# Designing a minibinder against cytidine deaminase

The target is cytidine deaminase from a Clostridiales bacterium.

Target sequence: MKLTKQDEELIEIAREVVLKNSDIYNDPSMHVGCAVRAKSGKVYIGVNLKTSHSVCAEQVAIGQAYACGERALDSIVAVKMDKEGKTRVVSPCGLCRYIFEKFGLNLNVVVEDIENKKILKVSSDKLLPYPYKREDKLNK

Starting binder sequence: NMMRRVRRKLRKFALFMLDKGNEKFRKVVLKLWRFMDKDDEKKYKKVEKILEKYEKKYGDSTEGLDKLAKKLKKVIQ

Computed backbone of the complex, before any changes:
Amino acid sequence: MKLTKQDEELIEIAREVVLKNSDIYNDPSMHVGCAVRAKSGKVYIGVNLKTSHSVCAEQVAIGQAYACGERALDSIVAVKMDKEGKTRVVSPCGLCRYIFEKFGLNLNVVVEDIENKKILKVSSDKLLPYPYKREDKLNK
Amino acid sequence: NMMRRVRRKLRKFALFMLDKGNEKFRKVVLKLWRFMDKDDEKKYKKVEKILEKYEKKYGDSTEGLDKLAKKLKKVIQ
């Protein structure tokens, strides 16, 4: 899928989140920012909380959306700031891919294609092939 | 290194500009973010001189942010 103007705006929101909240120079424990757009058009944000059982920025942003009453989400992106103060779009980790699949979020996910040095938008159902399914999810 | 030090200062001023909430500053900040992802050493040296002059004249004040934004925009184009 091609990136839209709304997707580019979402990336900039996530970049601002990490640039506003990251302290990569003193304490890099919050070095990823996330933005999620709901079907309502509202945008929710999150930062990662790095611990031994780290919380991803995506989880925080999705949790905020749910807490505010959203249940239909549209698109999501995460941006990381490195030790040099540069930013880049990053693909979701395995746990976030599972969360997208388990809750049937059906998201348009902005991802990094490292091999081809570009940014893509892909459906979340393509990010976790052959996912674990509970028996009540097997009726087609 | 010099580019890392300049990025740290640019982030500080970009956040000052965002705190003002002005749409013209928001557009400059977006260009600054994209510039900071690049390694154009010659432009970084020019930006460093602009930031040093601002700090010498205004210190921690945001009084000159309009002028700073205009100068930075011309260099990072």
């Amino acid at each position: 899928m091609k990136l839209t103007k709304q997707d580019e705006e979402l990336i900039e929101i996530a970049r601002e989140v990490v640039l506003k909240n990251s302290d990569i120079y003193n304490d890099p424990s919050m070095h990823v920012g996330c933005a999620v757009r709901a079907k309502s058009g509202k945008v929710y944000i999150g930062v990662n909380l790095k611990t031994s059982h780290s919380v991803c920025a995506e989880q925080v942003a999705i949790g905020q959306a749910y807490a505010c009453g959203e249940r239909a989400l549209d698109s999501i992106v995460a941006v990381k700031m490195d030790k040099e103060g540069k930013t880049r779009v990053v693909s979701p980790c395995g746990l976030c891919r599972y969360i997208f699949e388990k809750f049937g979020l059906n998201l348009n996910v902005v991802v990094e294609d490292i091999e081809n040095k570009k940014i893509l938008k892909v459906s979340s159902d393509k990010l976790l092939p052959y996912p674990y399914k509970r028996e009540d999810k097997l009726n087609k | 290194n010099m580019m890392r030090r300049v990025r740290r200062k640019l982030r500080k001023f970009a956040l000052f500009m965002l705190d003002k909430g002005n749409e013209k500053f928001r557009k400059v900040v977006l260009k600054l973010w994209r510039f900071m992802d690049k390694d154009d050493e010659k432009k970084y040296k020019k930006v460093e001189k602009i930031l040093e002059k601002y700090e010498k004249k205004y210190g921690d004040s945001t009084e000159g942010l309009d002028k700073l934004a205009k100068k930075l925009k011309k260099v990072i184009q």

All structures and effects on binding described here are inferred by computation, and none has been measured.

## Candidate 1

What happens when the binder's second helix takes Trp33Leu and Arg34Asn?

The pair is expected to help, and this candidate becomes the incumbent. Leu33 keeps tryptophan's packing against target Arg15 and Leu19, and its backbone gains a hydrogen bond to Arg15. Position 34 trades a salt bridge with target Glu12 for a hydrogen bond to Arg15. Elsewhere, binder Arg4 and Arg7 gain salt bridges with target Glu84. Neither substitution can be credited alone.

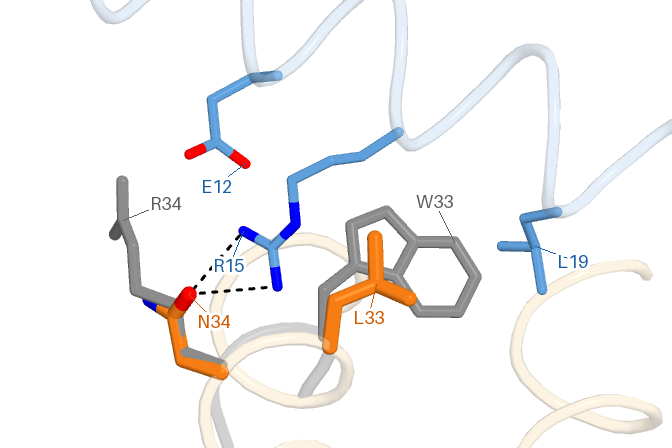
Trp33Leu and Arg34Asn beside target Glu12, Arg15 and Leu19, with old side chains gray, new ones orange and target residues blue. Each close-up shows one of several predicted models, with close polar atoms joined by dashes; the text goes by what most predictions agree on, which may be fewer bonds.

## Candidate 2

How does Leu33Lys, in the second helix, affect the binder?

It is expected to hurt badly, so leucine stays. Leu33 rests against target Arg15 and Leu19, whereas the lysine variant cannot be placed reliably. A positive charge probably suits neither the arginine nor the nonpolar leucine.

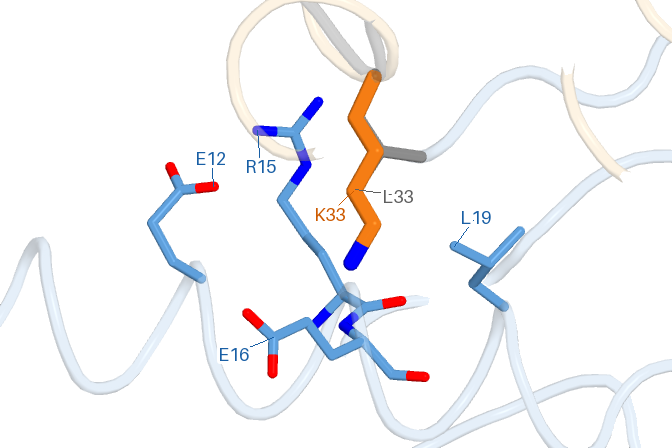
Leu33Lys overlaid on the incumbent's pose, near target Glu12, Arg15, Glu16 and Leu19.

## Candidate 3

What does Asn34Tyr do at the neighboring binder position?

This substitution is expected to hurt and is dropped. Tyrosine lies against target Arg15 but loses asparagine's hydrogen bond to it, suggesting that the polar contact is worth more here than bulk.

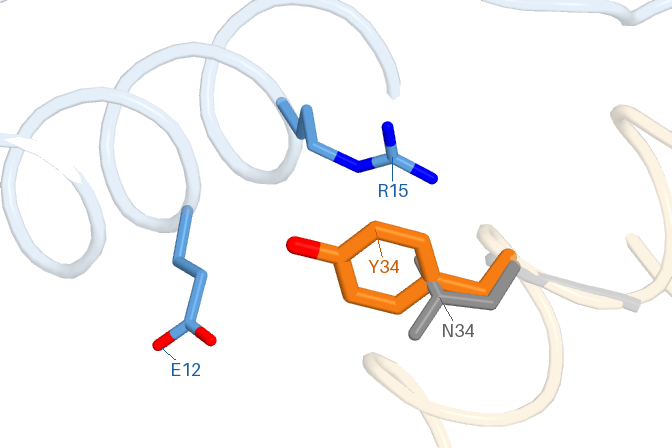
Asn34Tyr with target Glu12 and Arg15.

## Candidate 4

How does the binder fare with Leu30Arg in its second helix?

Arginine is expected to help and joins the incumbent. Like leucine, it packs against target Glu12, but it also forms salt bridges with target Glu9 and Glu16. A long, positive side chain appears well matched to this acidic helix face.

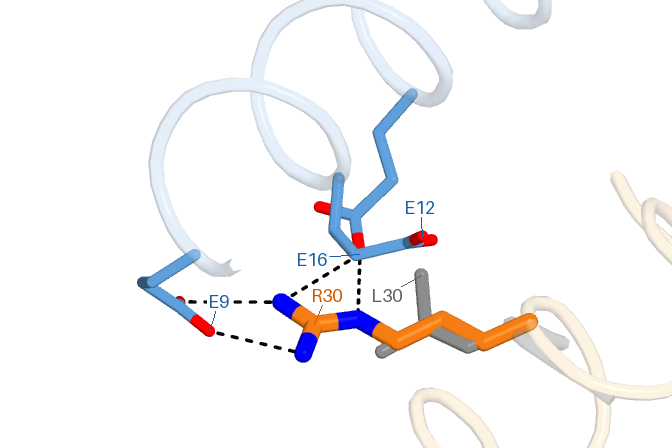
Leu30Arg among target Glu9, Glu12 and Glu16.

## Candidate 5

What follows from Leu18Asp in the binder's first helix, together with Arg30Asn in the second?

Together they are expected to hurt severely, and the incumbent stands. No dependable bound arrangement emerges. Leu18 had nestled against target Leu19 and Lys20, while Arg30 paired with target Glu9 and Glu16. Losing nonpolar packing, charge pairing or both could be responsible.

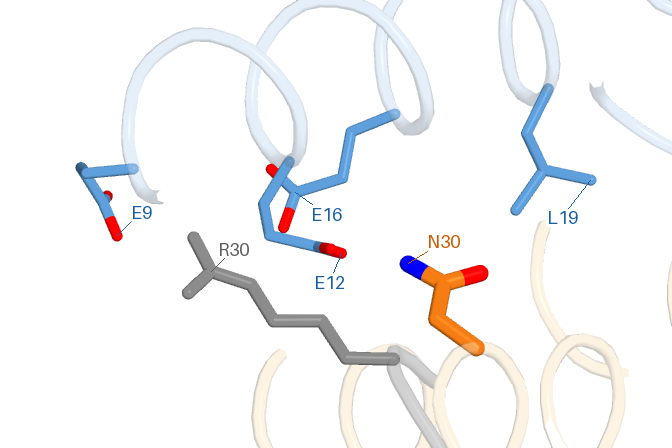
Arg30Asn overlaid on the incumbent's pose, near target Glu9, Glu12, Glu16 and Leu19.

## Candidate 6

What is the effect of Met36Thr in the binder's second helix?

It is expected to hurt greatly, so methionine remains. Met36 only grazes target Gly85 and Lys86, which does not explain why the variant has no convincing placement. Threonine, branched close to the backbone, may weaken the helix.

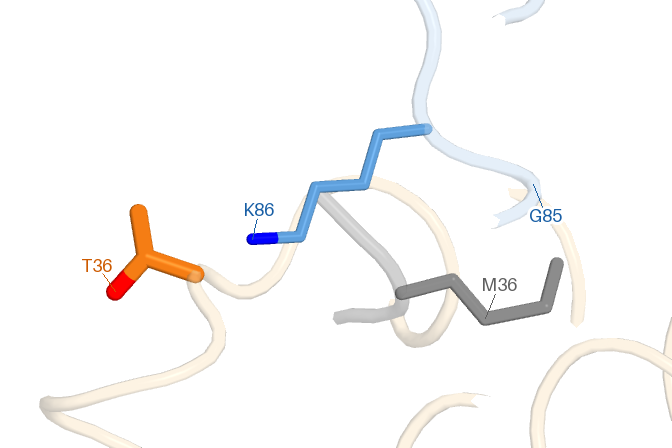
Met36Thr superimposed on the incumbent's pose, beside target Gly85 and Lys86.

## Candidate 7

How do Arg8Met in the binder's first helix and Asp39Trp in a loop play out?

The combination is expected to hurt sharply and is discarded. In the incumbent, Arg8 leans on target Tyr25 and Asp39 forms a salt bridge with target Lys86. With both charges replaced by hydrophobic groups, the binder's position becomes uncertain. Either substitution could be the cause.

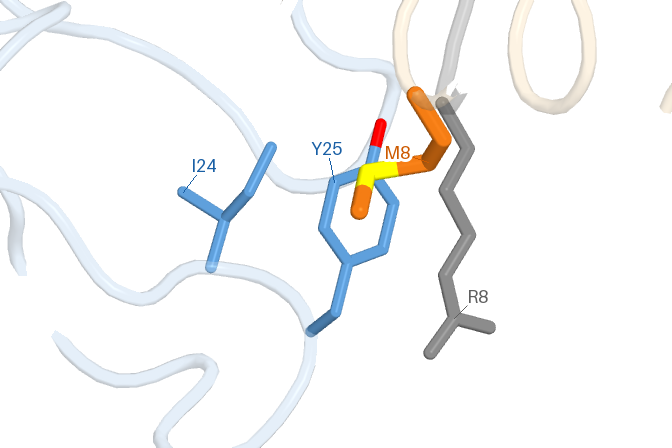
Arg8Met overlaid on the incumbent's pose, near target Ile24 and Tyr25.

## Candidate 8

What if the binder combines Arg4Ile, in its first helix, with Arg30Asn?

This candidate is expected to hurt binding badly, and both arginines stay. It removes the charges that paired Arg4 with target Glu84 and Arg30 with target Glu9 and Glu16, and no trustworthy complex results. Arg30Asn, shared with candidate 5, is a suspect, but neither candidate isolates it.

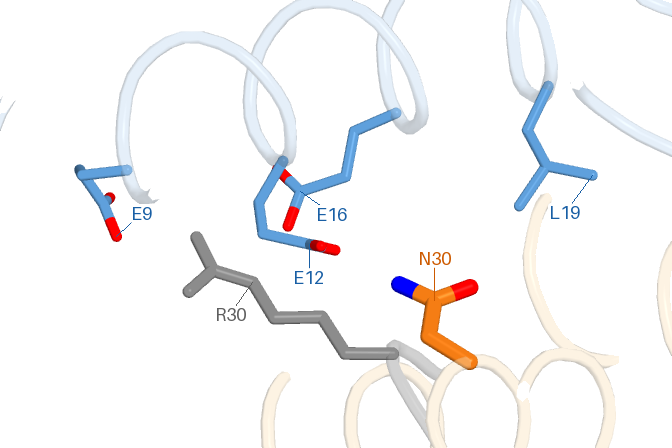
Arg30Asn superimposed on the incumbent's pose, with target Glu9, Glu12, Glu16 and Leu19.

## Candidate 9

What comes of Ala14Met in the binder's first helix?

It is expected to make little difference, so the incumbent keeps alanine. Methionine packs against target Leu19, which alanine scarcely reaches. Added contact does not necessarily improve predicted binding.

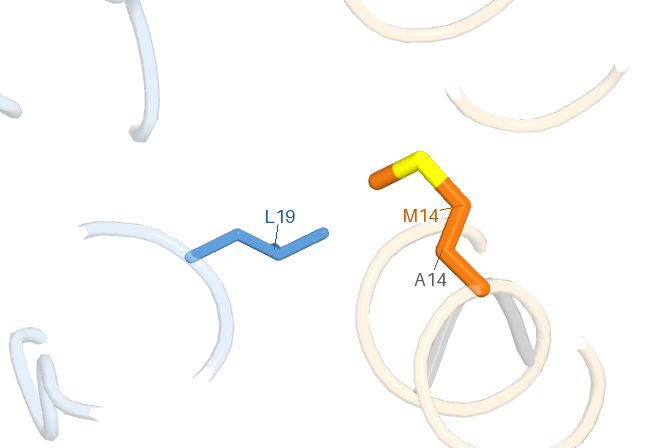
Ala14Met next to target Leu19.

## Candidate 10

How does the binder respond to Arg30His in its second helix and Asp39Tyr in the following loop?

These substitutions are expected to hurt considerably, and neither is kept. His30 touches target Glu12 and hydrogen-bonds to Glu16, but arginine's salt bridges are gone. Tyr39 likewise replaces the salt bridge to target Lys86 with packing and a hydrogen bond. Neutral contacts seem a poor substitute for charge pairs at one or both sites.

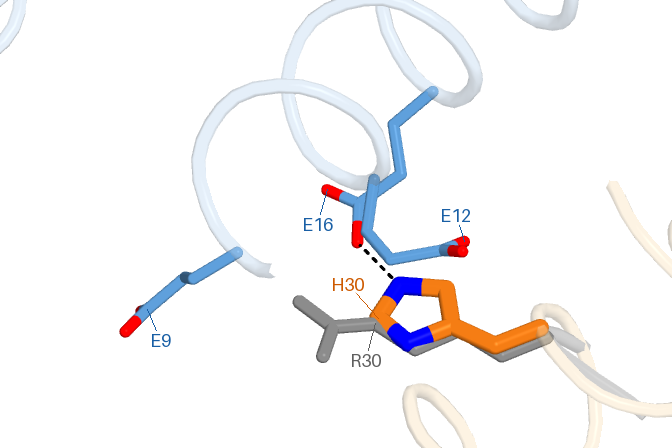
Arg30His with target Glu9, Glu12 and Glu16.

## Candidate 11

What does Leu15Val do in the binder's first helix?

Valine is expected to help, giving a new incumbent. It contacts target Leu19 and Lys20 just as leucine does. The gains lie nearby: binder Leu18 now meets target Glu16, and binder Asp19 forms a salt bridge with target Lys20. The shorter side chain may let these neighbors settle closer.

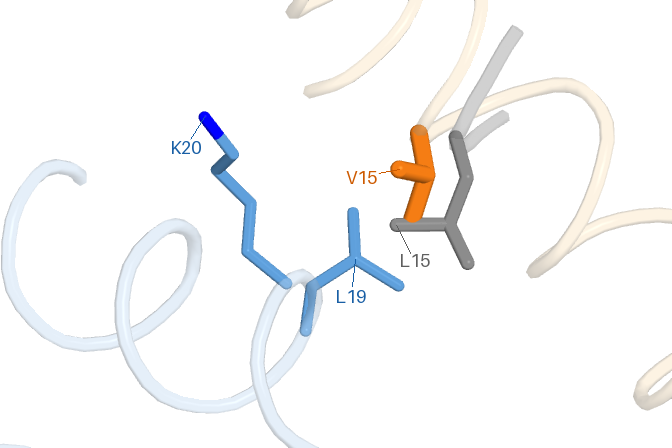
Leu15Val beside target Leu19 and Lys20.

## Candidate 12

What results from Val15Gln in that helix, plus Thr62Asp in a binder loop?

Binding is expected to stay about level, and the incumbent is retained. Gln15 gives up packing with target Lys20 but stays against target Leu19 and hydrogen-bonds to its backbone, possibly an even trade. Position 62 makes no lasting target contact before or after.

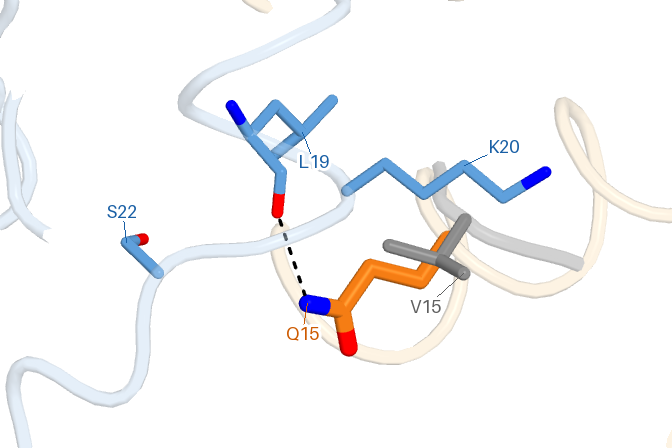
Val15Gln with target Leu19, Lys20 and Ser22.

## Candidate 13

How do Arg26His and Leu33Met, both in the binder's second helix, compare with the incumbent?

They are expected to hurt and are set aside. Arg26 forms salt bridges with target Glu9 and Glu16, whereas histidine merely brushes Glu16. Met33 preserves leucine's contacts with target Arg15 and Leu19. This points toward position 26, although the pair does not isolate it.

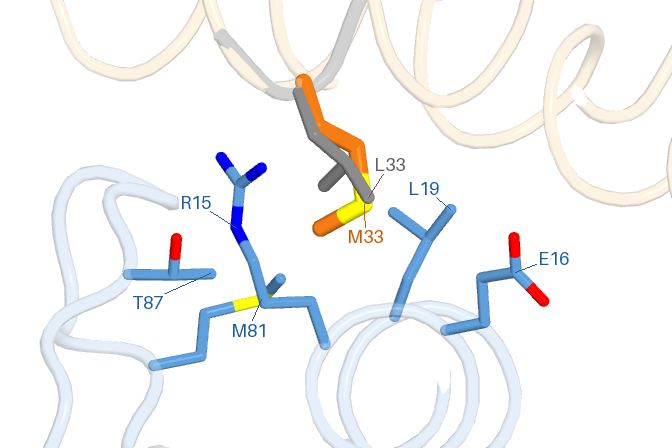
Leu33Met amid target Arg15, Glu16, Leu19, Met81 and Thr87.

## Candidate 14

What happens with Val29Leu in the same binder helix?

Leucine is expected to hurt greatly, so valine stays. Valine skims target Leu19, and leucine is similarly marginal against Glu16 and Leu19. Elsewhere, binder Arg7 and Arg30 lose their salt bridges to target Glu84 and Glu9, respectively, and binder Arg26 stops packing against target Glu16. The extra bulk may shift how the helices sit.

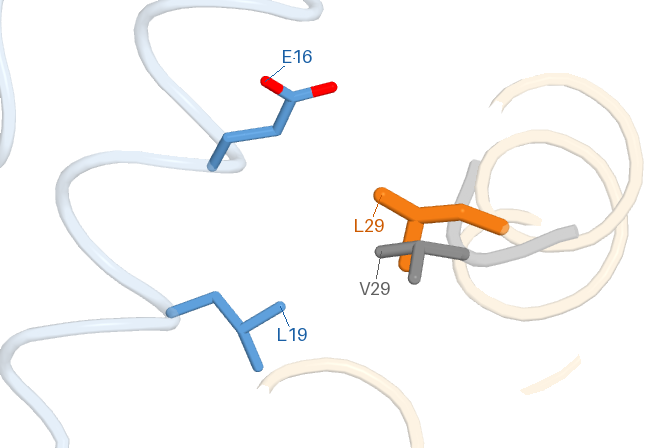
Val29Leu near target Glu16 and Leu19.

## Candidate 15

What does Arg26Asn do by itself in the binder's second helix?

It is expected to hurt severely, and the incumbent is unchanged. Asparagine hardly reaches target Glu16, and the salt bridges with Glu9 and Glu16 disappear. Consistent with the histidine variant, this suggests that the position needs arginine's reach and charge.

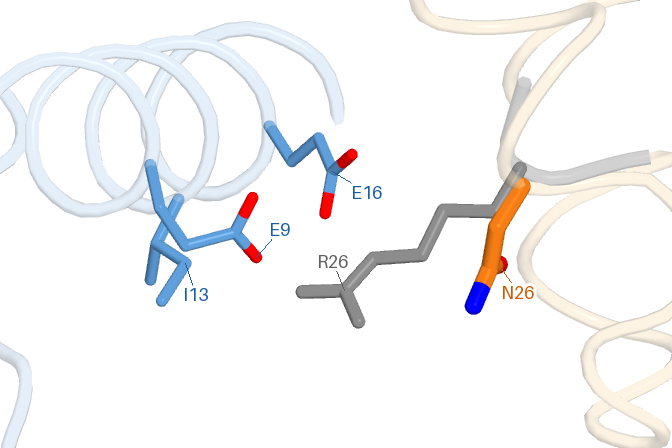
Arg26Asn with target Glu9, Ile13 and Glu16.

## Candidate 16

How does Arg7Glu, in the first helix, affect the binder?

The charge reversal is expected to hurt badly and is not adopted. Arg7 sits near the like charge of target Lys86, but it also makes a salt bridge with target Glu84 and a hydrogen bond to that residue's backbone. The glutamate variant finds no reliable fit, perhaps because repulsion from Glu84 outweighs any attraction to Lys86.

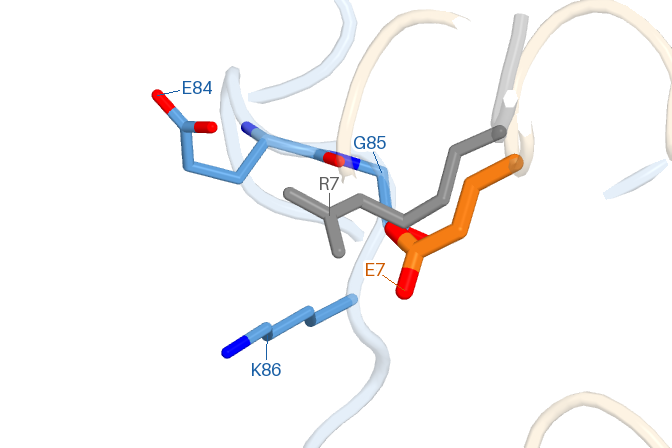
Arg7Glu overlaid on the incumbent's pose, beside target Glu84, Gly85 and Lys86.

## What this target wants from a binder

The best design is candidate 11, carrying Leu15Val, Leu30Arg, Trp33Leu and Arg34Asn. It is predicted to be far better than the start, with moderate confidence in its modelled interface.

Final binder sequence: NMMRRVRRKLRKFAVFMLDKGNEKFRKVVRKLLNFMDKDDEKKYKKVEKILEKYEKKYGDSTEGLDKLAKKLKKVIQ

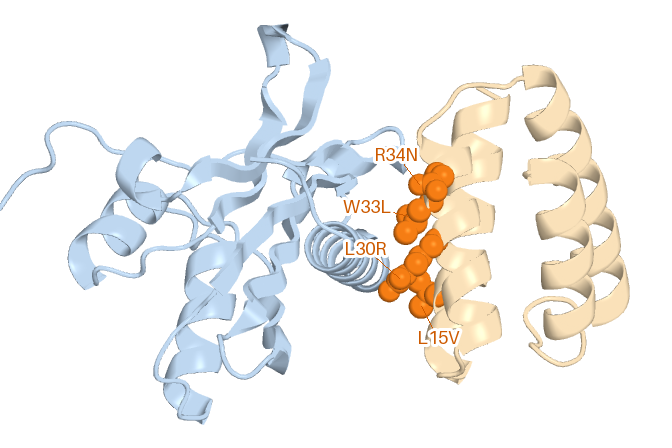
The final complex, with the target pale blue, the binder pale orange and side chains that differ from the start as orange spheres.

The predictions favor complementary charges around a compact nonpolar patch. Binder Arg26 and Arg30 pair with target Glu9 and Glu16, and binder Arg4 and Arg7 with target Glu84. Binder Asp19, Asp37 and Asp39 meet target Lys20, Arg15 and Lys86, respectively, although Asp19 and Asp37 are never varied. Modest hydrophobic side chains, binder Val15 and Leu33, cover target Leu19, while the small, polar binder Asn34 hydrogen-bonds to target Arg15.

The predictions argue against neutralizing or reversing the binder's salt-bridging arginines, and against lysine at position 33 or tyrosine at 34. They also favor keeping binder Val29 and Met36, where substitutions are costly despite little direct contact with the target.